Student: The target is 5-formyltetrahydrofolate cyclo-ligase from Carnobacteriaceae.

Target sequence: MTKQEIRKQTIERLKELTGKQKKEQEAAILARLFQTVEWKEAKIIATTMAQEMELNTRPIIEKAWEEGKQVVLPRAKKNRIMDFVRYTSETPMETSTFGLSEPAAALPAIPKADIDMVIVPGLAFSEKGYRVGFGGGYYDRFLADYTGNTVSLVFNEQKIPSFEIESFDIPIGLLITVNETKQTI

Starting minibinder: MSEETRKYAEIAEVIEKLLDVLRHDPENAPKIALLQRKLNSRVLRLGPPASESAARFRAAAKEFLEAIKRGRPIPERLRLAEEARREARRVLAE

The predicted pose of the binder on its target:
């Protein structure tokens, strides 16, 4: 299957994941995340503001704040570059060129090296930790020299069999699903 | 072989690969990042050190991981990698 076919099929499967079923998977996945050594040791965590079909990330943000961790959110820049900015209840937010909520342009970025863990979004994931993204290539570029922990939170509907990967594709180190926490590297 | 010995053997193997890349292909940022993520993940899963030698390894590994993370000069990264390897081997020798 092509990446485009994978995206189409996965979006269709995710549309069927609604309401109670979605919340049950989210609860199981988040419970596993919070038990990982990666989570427990992290002081600065990069996550996202979840979109329509994505796993709700608000509970992750709130748990991180409760534990005294810092949360950073992505901000898009030119040439598929992104940085991450500290997110608090006081952080001014703007709408990106992609229509996504992001920290205001004037705010300082957190150095890449200071981020302990990145929760990496994607549309579909293989068991070896390779992902099909939503497009744009922003995380691919960011992760090329990122040395911290990488974690993806994966609904059952987002699991795919192996697909053709490029030599420059970087696997996500930790996949968390309803049923397991899988170290892929 | 014990589970702890197996973990340290795997760690030593990843450190050897990092040494090789730093010596022969130091501008290969994706490979270094992947190997560092492998090393960090395995060090995290060691749990609290159970011996003085394990504690010394943790300190050496922490310095090495920090040096890679910060992009410190290659000679410094090589020196710290060699120290981390030495300390891992001391744990294995016990």
């Amino acid at each position: 299957m092509t990446k485009q076919e994978i995206r189409k099929q996965t979006i269709e499967r995710l549309k069927e994941l609604t309401g109670k079923q979605k919340k049950e998977q989210e609860a199981a996945i988040l419970a596993r995340l919070f038990q990982t050594v990666e989570w427990k040791e992290a002081k600065i965590i990069a996550t996202t503001m979840a979109q329509e079909m994505e796993l709700n990330t608000r509970p992750i943000i709130e748990k991180a704040w409760e534990e005294g961790k810092q949360v950073v959110l992505p901000r898009a820049k030119k040439n598929r570059i992104m940085d991450f900015v500290r997110y608090t209840s006081e952080t001014p937010m703007e709408t990106s060129t992609f229509g996504l909520s992001e920290p205001a342009a004037a705010l300082p970025a957190i150095p890449k090296a200071d981020i302990d863990m990145v929760i990496v979004p994607g549309l579909a994931f293989s068991e070896k930790g390779y992902r099909v993204g939503f497009g744009g290539g922003y995380y691919d570029r960011f992760l090329a020299d990122y040395t911290g922990n990488t974690v993806s939170l994966v609904f059952n509907e987002q699991k795919i069999p192996s697909f053709e990967i490029e030599s420059f594709d970087i696997p996500i180190g930790l996949l968390i699903t309803v049923n397991e926490t899988k170290q892929t590297i | 072989m014990s589970e702890e010995t197996r973990k340290y053997a795997e760690i030593a193997e990843v450190i050897e690969k990092l040494l090789d890349v730093l010596r022969h292909d130091p501008e290969n940022a994706p490979k270094i990042a992947l190997l560092q993520r492998k090393l960090n993940s395995r060090v995290l899963r060691l749990g609290p050190p159970a011996s003085e030698s394990a504690a010394r390894f943790r300190a050496a590994a922490k310095e090495f991981l920090e040096a890679i993370k910060r992009g410190r000069p290659i000679p410094e990264r090589l020196r710290l990698a060699e120290e981390a390897r030495r300390e891992a081997r001391r744990v294995l020798a016990e």

All structures and binding outcomes here are computed predictions, and none is measured.

The first step gives the binder histidine in place of Ser41, arginine in place of Lys69 and arginine in place of Gly71. What happens?

Tutor: Ser41 hydrogen-bonds to target Gln183, Lys69 bonds to the backbone of target Ala113, and Gly71 has no steady partner. The predicted effect is positive, so this becomes the parent sequence. His41 bonds to target Glu38 and rests against Asn149 and Ile185. Arg69 adds a bond to target Asp114's backbone and a salt bridge with Asp116, while Arg71, in a loop, pairs with target Asp145. Matching these acidic residues probably helps, though no single mutation can take the credit.

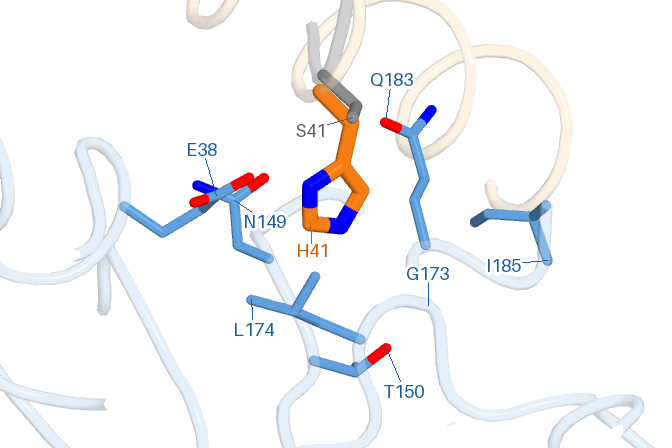
Histidine in place of binder Ser41 near target Glu38 and Gln183, with the old side chain gray, the new one orange and target residues blue. The close-ups each come from a single predicted structure, whose polar contacts are dashed; the discussion ignores those that don't recur across predictions.

Student: What about lysine in place of Arg37, leucine in place of Lys38, phenylalanine in place of His41 and leucine in place of Arg42?

Tutor: All lie on the binder's second helix. Arg37 bonds to target Tyr146's backbone, and the other three touch target Ile185. This is a large predicted loss, with no reliable placement of the binder. Lost hydrogen bonds may explain it, since leucine and phenylalanine side chains form none.

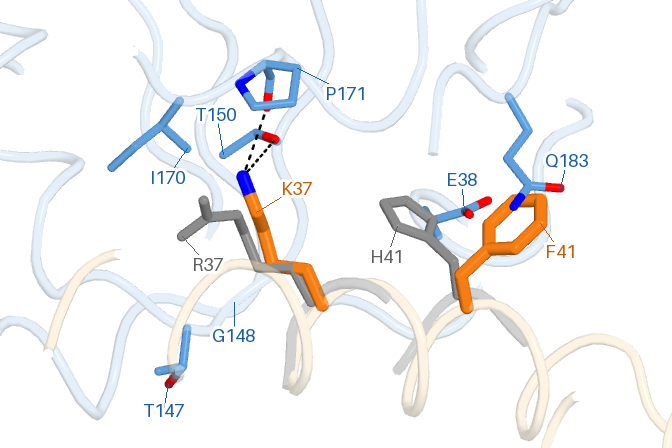
Lysine in place of binder Arg37 and phenylalanine in place of His41, with target Glu38, Thr147 and Gly148.

Student: And tyrosine in place of Arg37, with methionine in place of Arg42?

Tutor: These binder arginines bond to the target backbone at Tyr146 and Ile185, respectively. The pair of mutations is predicted to be very harmful, and no convincing complex emerges. Arginine's long reach and multiple hydrogen-bond donors may suit exposed backbone oxygens.

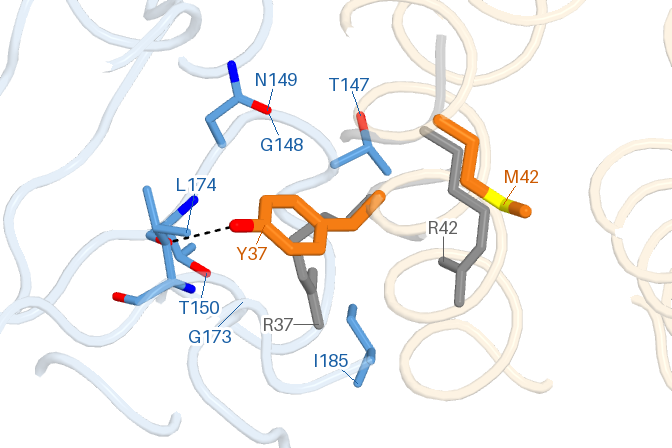
Tyrosine in place of binder Arg37 and methionine in place of Arg42, with target Thr147 and Ile185.

Student: How does the binder fare with alanine in place of Thr5 and histidine in place of Ala29?

Tutor: Thr5, on the first helix, has no steady target contact, and Ala29 only grazes target Ala144 and Asp145. There is a predicted gain, and both mutations join the parent sequence. Their own contacts hardly change, but binder Ala33 now meets target Thr147, and His41 reaches target Gln183. The helix may settle differently, though the contacts give no clear cause.

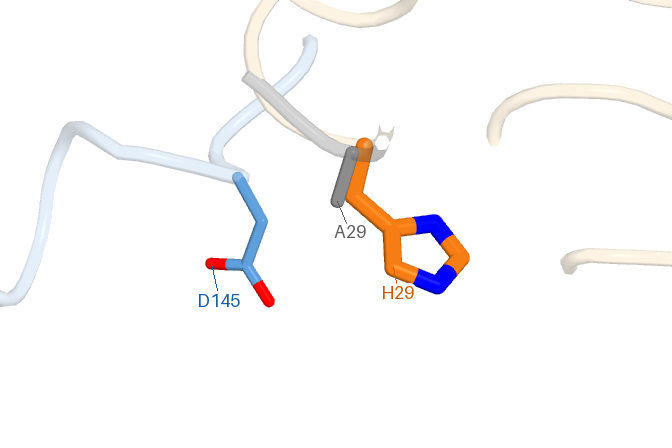
Histidine in place of binder Ala29, with target Asp145.

Student: Next come threonine in place of Gln36, leucine in place of Lys38, arginine in place of His41 and asparagine in place of Arg69.

Tutor: On the target, Gln36 touches Thr147, Lys38 touches Ile185, His41 bonds to Glu38 and Arg69 pairs with Asp116. The predicted effect is strongly negative. Thr36 and Leu38 keep the old partners, but Arg41 bonds to target Gly173's backbone instead of Glu38. Asn69 gains a bond to target Thr147 but lacks the salt bridge. Giving up those acidic partners is a plausible cost.

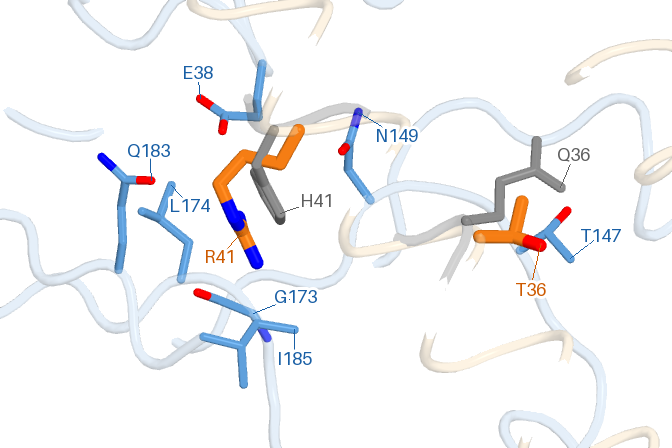
Arginine in place of binder His41 and threonine in place of Gln36, with target Glu38, Thr147 and Gly173.

Student: What of glutamate in place of Gln36 and tryptophan in place of Arg42?

Tutor: Binder Gln36 lies against target Thr147, and Arg42 bonds to target Ile185. The step brings a large predicted loss and leaves the binder's position uncertain. Adding a negative charge while removing a positive one probably suits this acidic surface poorly.

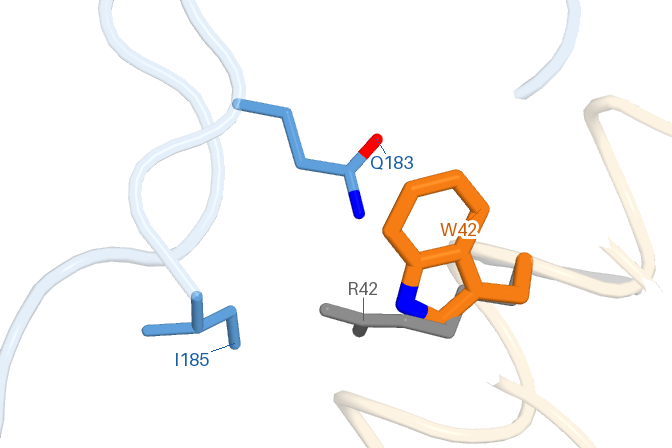
Tryptophan in place of binder Arg42, overlaid on the parent's pose, with target Gln183 and Ile185.

Student: Suppose the binder has valine in place of Ala12, threonine in place of Ile15, glutamine in place of Leu18 and valine in place of Pro30?

Tutor: The first three sit on the first helix without steady target contacts, while Pro30 just brushes target Ala144. The set is predicted to be helpful, and all four enter the parent sequence. Val30 packs against Ala144, although binder Ala33 and Leu34 lose some packing. The new nonpolar contact may help, but so might changes within the binder's fold.

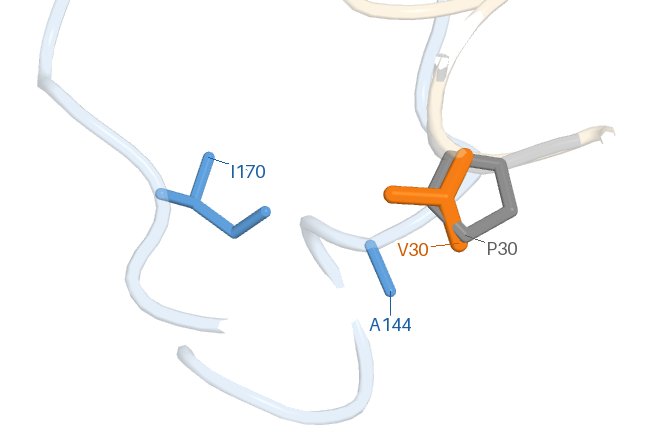
Valine in place of binder Pro30, with target Ala144 and Ile170.

Student: Then isoleucine in place of Val30, serine in place of Lys38, lysine in place of Leu44 and aspartate in place of Arg71?

Tutor: On the target, Val30 meets Ala144, Lys38 meets Ile185, Leu44 covers Val37, Glu38 and Glu41, and Arg71 pairs with Asp145. The predicted loss is large, with no dependable binding arrangement. Asp71 may repel target Asp145, and lysine may cover Val37 less well than leucine.

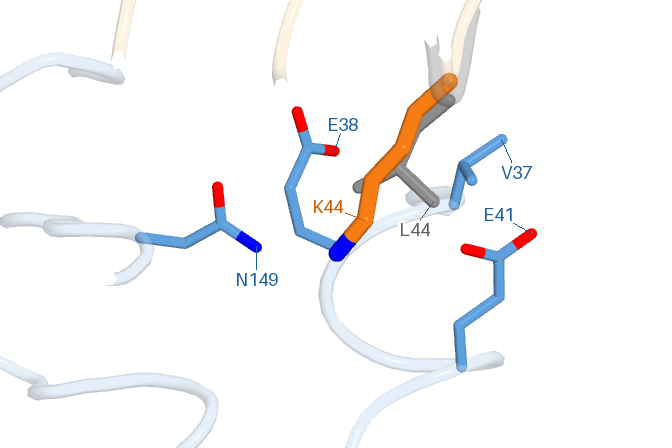
Lysine in place of binder Leu44, with target Val37, Glu38 and Glu41.

Student: What follows from arginine in place of Lys38, serine in place of Arg42 and glutamate in place of Arg69?

Tutor: Binder Lys38 and Arg42 contact target Ile185, and Arg69, on the third helix, grips the target loop from Ala113 to Asp116. These mutations are predicted to be very harmful. The complex is unresolved, but glutamate would likely be repelled by that loop's aspartates.

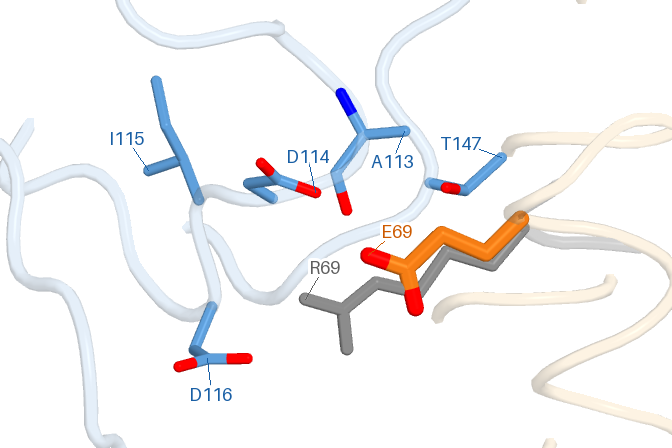
Glutamate in place of binder Arg69, overlaid on the parent's pose, with target Asp114 and Asp116.

Student: How about tyrosine in place of Gln36, methionine in place of Arg37, histidine in place of Asn40 and tryptophan in place of Leu44?

Tutor: Binder Gln36 touches target Thr147, Arg37 bonds to the target backbone at Leu143 and Tyr146, and Asn40 bonds to target Thr147 and Asn149. Leu44 covers target Val37. The predicted effect is sharply negative, and no clear docking remains. Broken hydrogen bonds and crowding by the rings could both contribute.

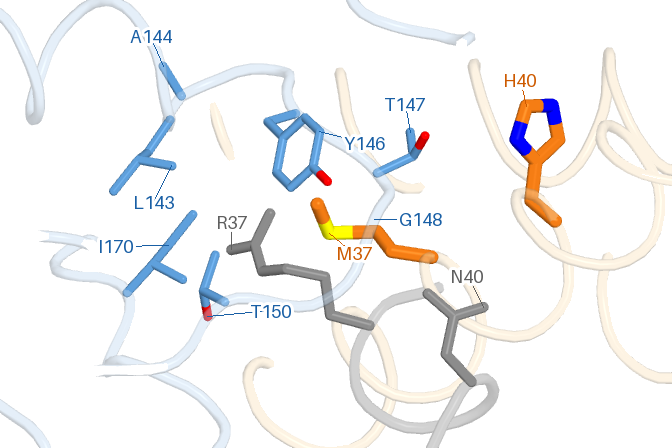
Methionine in place of binder Arg37 and histidine in place of Asn40, with target Leu143, Tyr146 and Thr147.

Student: And phenylalanine in place of Ala33, with tryptophan in place of His41?

Tutor: Binder Ala33 sits against target Asp145, and His41 fits among target Glu38, Asn149, Gln183 and Ile185. A large predicted loss follows, without a trustworthy complex. One or both sites may lack room for a bigger side chain.

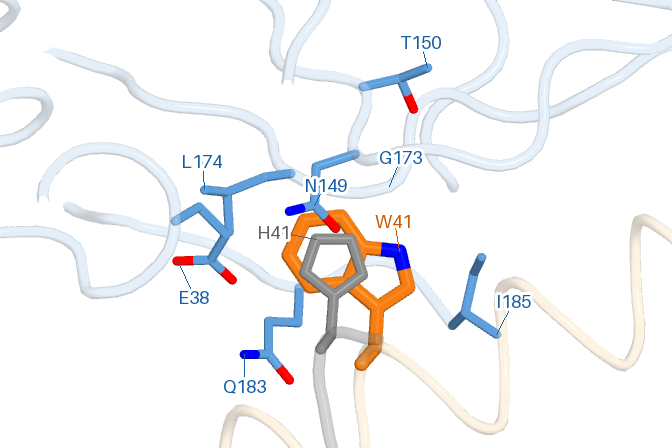
Tryptophan in place of binder His41, with target Glu38, Asn149, Gln183 and Ile185.

Student: What do glutamate in place of Arg37 and aspartate in place of Asn40 do?

Tutor: Both original binder residues hydrogen-bond to the target stretch around Thr147. Replacing them is predicted to be very harmful. The binder docks differently, with Glu37 at target Leu100 and Ser101, and Asp40 at target Met49 and Arg58. Carboxylates cannot donate hydrogen bonds to backbone oxygens, which may disfavor the original site.

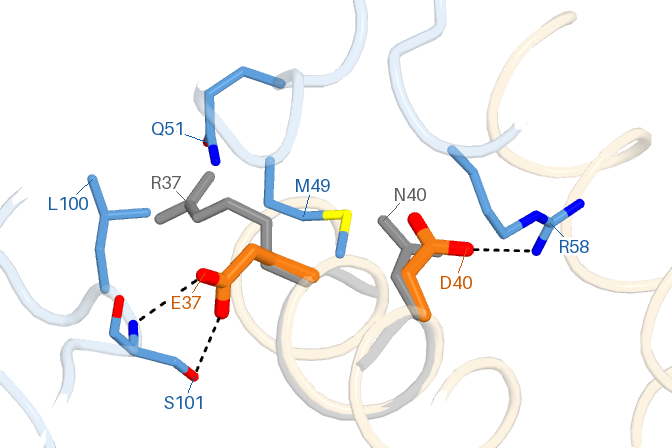
Glutamate in place of binder Arg37 and aspartate in place of Asn40, with the parent overlaid on the new pose near target Arg58 and Ser101.

Student: Next are threonine in place of Lys38, tyrosine in place of Arg42, isoleucine in place of Arg45 and methionine in place of Arg70.

Tutor: Binder Lys38 and Arg42 hold target Ile185, while Arg45 and Arg70 form salt bridges with target Glu38 and Asp114, respectively. The predicted effect is strongly negative. The binder shifts, bringing Ile45 to target Ser89 and Met70 to target Gly19, while Thr38 and Tyr42 lack steady partners. Removing four positive charges probably undermines the match to the acidic site.

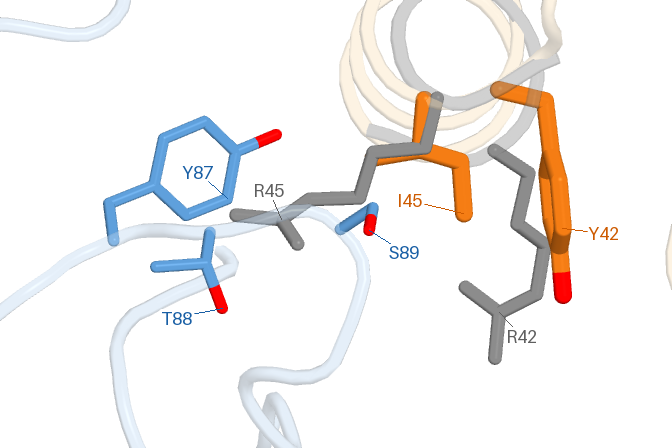
Isoleucine in place of binder Arg45 and tyrosine in place of Arg42, with the parent overlaid on the new pose near target Tyr87 and Ser89.

Student: What about valine in place of Lys38 and phenylalanine in place of Arg69?

Tutor: Binder Lys38 leans on target Ile185, and Arg69 engages target Ala113, Asp114 and Asp116. The result is a large predicted loss, with no settled placement. Phenylalanine can supply neither the hydrogen bonds nor the salt bridge, which may matter, though valine could share the blame.

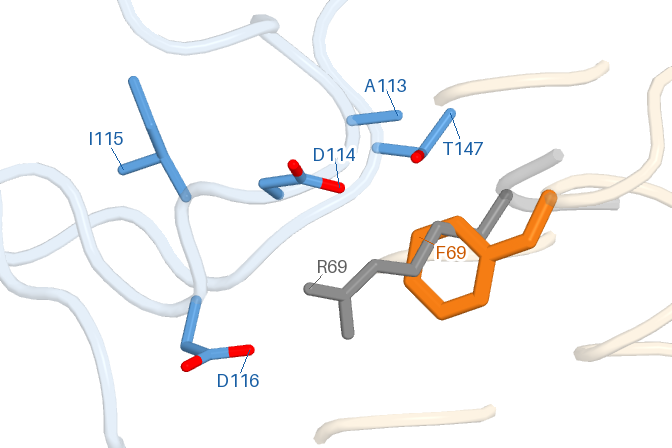
Phenylalanine in place of binder Arg69, with target Ala113, Asp114 and Asp116.

Student: And methionine in place of Leu34, leucine in place of Gln36 and isoleucine in place of Arg45?

Tutor: Binder Leu34 skims target Pro171, Gln36 touches target Thr147, and Arg45 pairs with target Glu38. This step is predicted to be very harmful, leaving the docking unclear. Nonpolar side chains presumably fail to make up for the salt bridge.

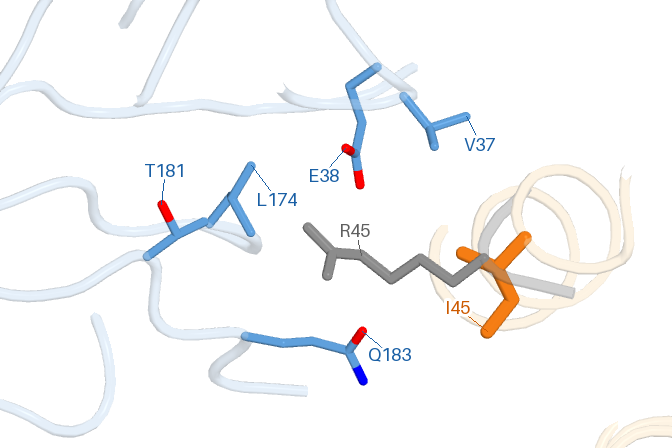
Isoleucine in place of binder Arg45, with target Val37, Glu38 and Gln183.

Student: How do asparagine in place of Leu44 and histidine in place of Arg71 fare?

Tutor: Binder Leu44 covers target Val37, Glu38 and Glu41, and Arg71 pairs with target Asp145. The predicted loss is large. Asn44 gains a hydrogen bond to Glu38 but leaves Glu41, His71 has no steady partner, and binder Asn40 loses its bond to target Thr147. The new bond apparently cannot offset these losses.

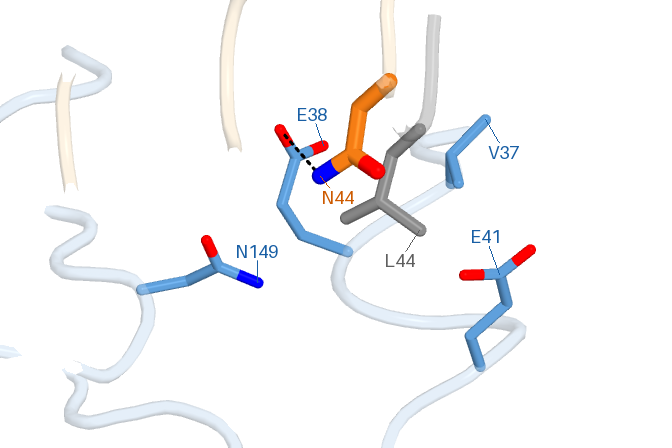
Asparagine in place of binder Leu44, with target Val37, Glu38 and Glu41.

Student: What about tyrosine in place of Leu34, glutamate in place of Arg42 and phenylalanine in place of Leu44?

Tutor: Binder Leu34 grazes target Pro171, Arg42 bonds to target Ile185, and Leu44 rests on the target helix around Val37. The predicted effect is strongly negative, with no reliable complex. Ile185 ends the target chain shown, so its terminal carboxylate may repel Glu42, and the rings may also fit poorly.

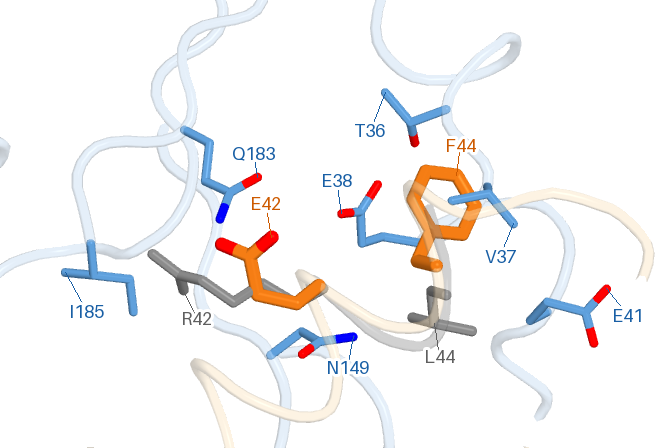
Phenylalanine in place of binder Leu44 and glutamate in place of Arg42, overlaid on the parent's pose, with target Val37 and Ile185.

Student: Which design is best overall?

Tutor: The one combining the first, fourth and seventh steps, a large predicted gain over the start with a confidently modelled interface: MSEEARKYAEIVEVTEKQLDVLRHDPENHVKIALLQRKLNHRVLRLGPPASESAARFRAAAKEFLEAIRRRRPIPERLRLAEEARREARRVLAE

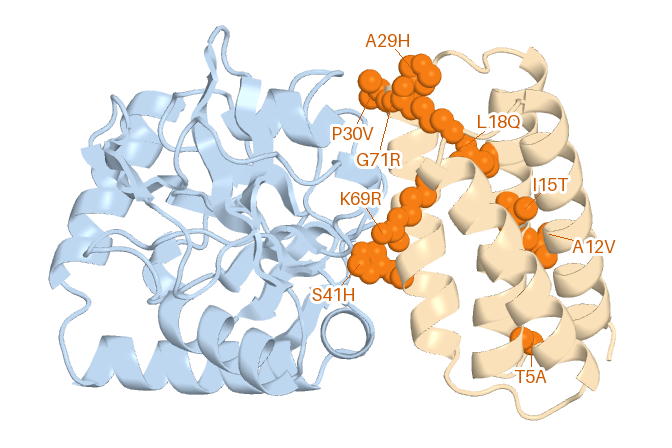
The final complex, with the target pale blue, the binder pale orange and side chains that differ from the start as orange spheres.

Student: So what does this target want from a binder?

Tutor: The predictions favor positive charges facing its acidic residues: binder Arg45, Arg69, Arg70 and Arg71 pair with target Glu38, Asp116, Asp114 and Asp145, respectively. They also favor hydrogen-bond donors, with binder Arg37 and Asn40 along the target stretch from Leu143 to Asn149, His41 at target Glu38 and Arg42 at target Ile185. Modest nonpolar side chains at binder Val30, Ala33 and Leu44 supply packing, alongside Gln36 and Lys38.

Because the mutations come in groups, each position's preference is an inference. Still, the predictions argue against putting acidic residues on this face, stripping its arginines or crowding it with large aromatic rings.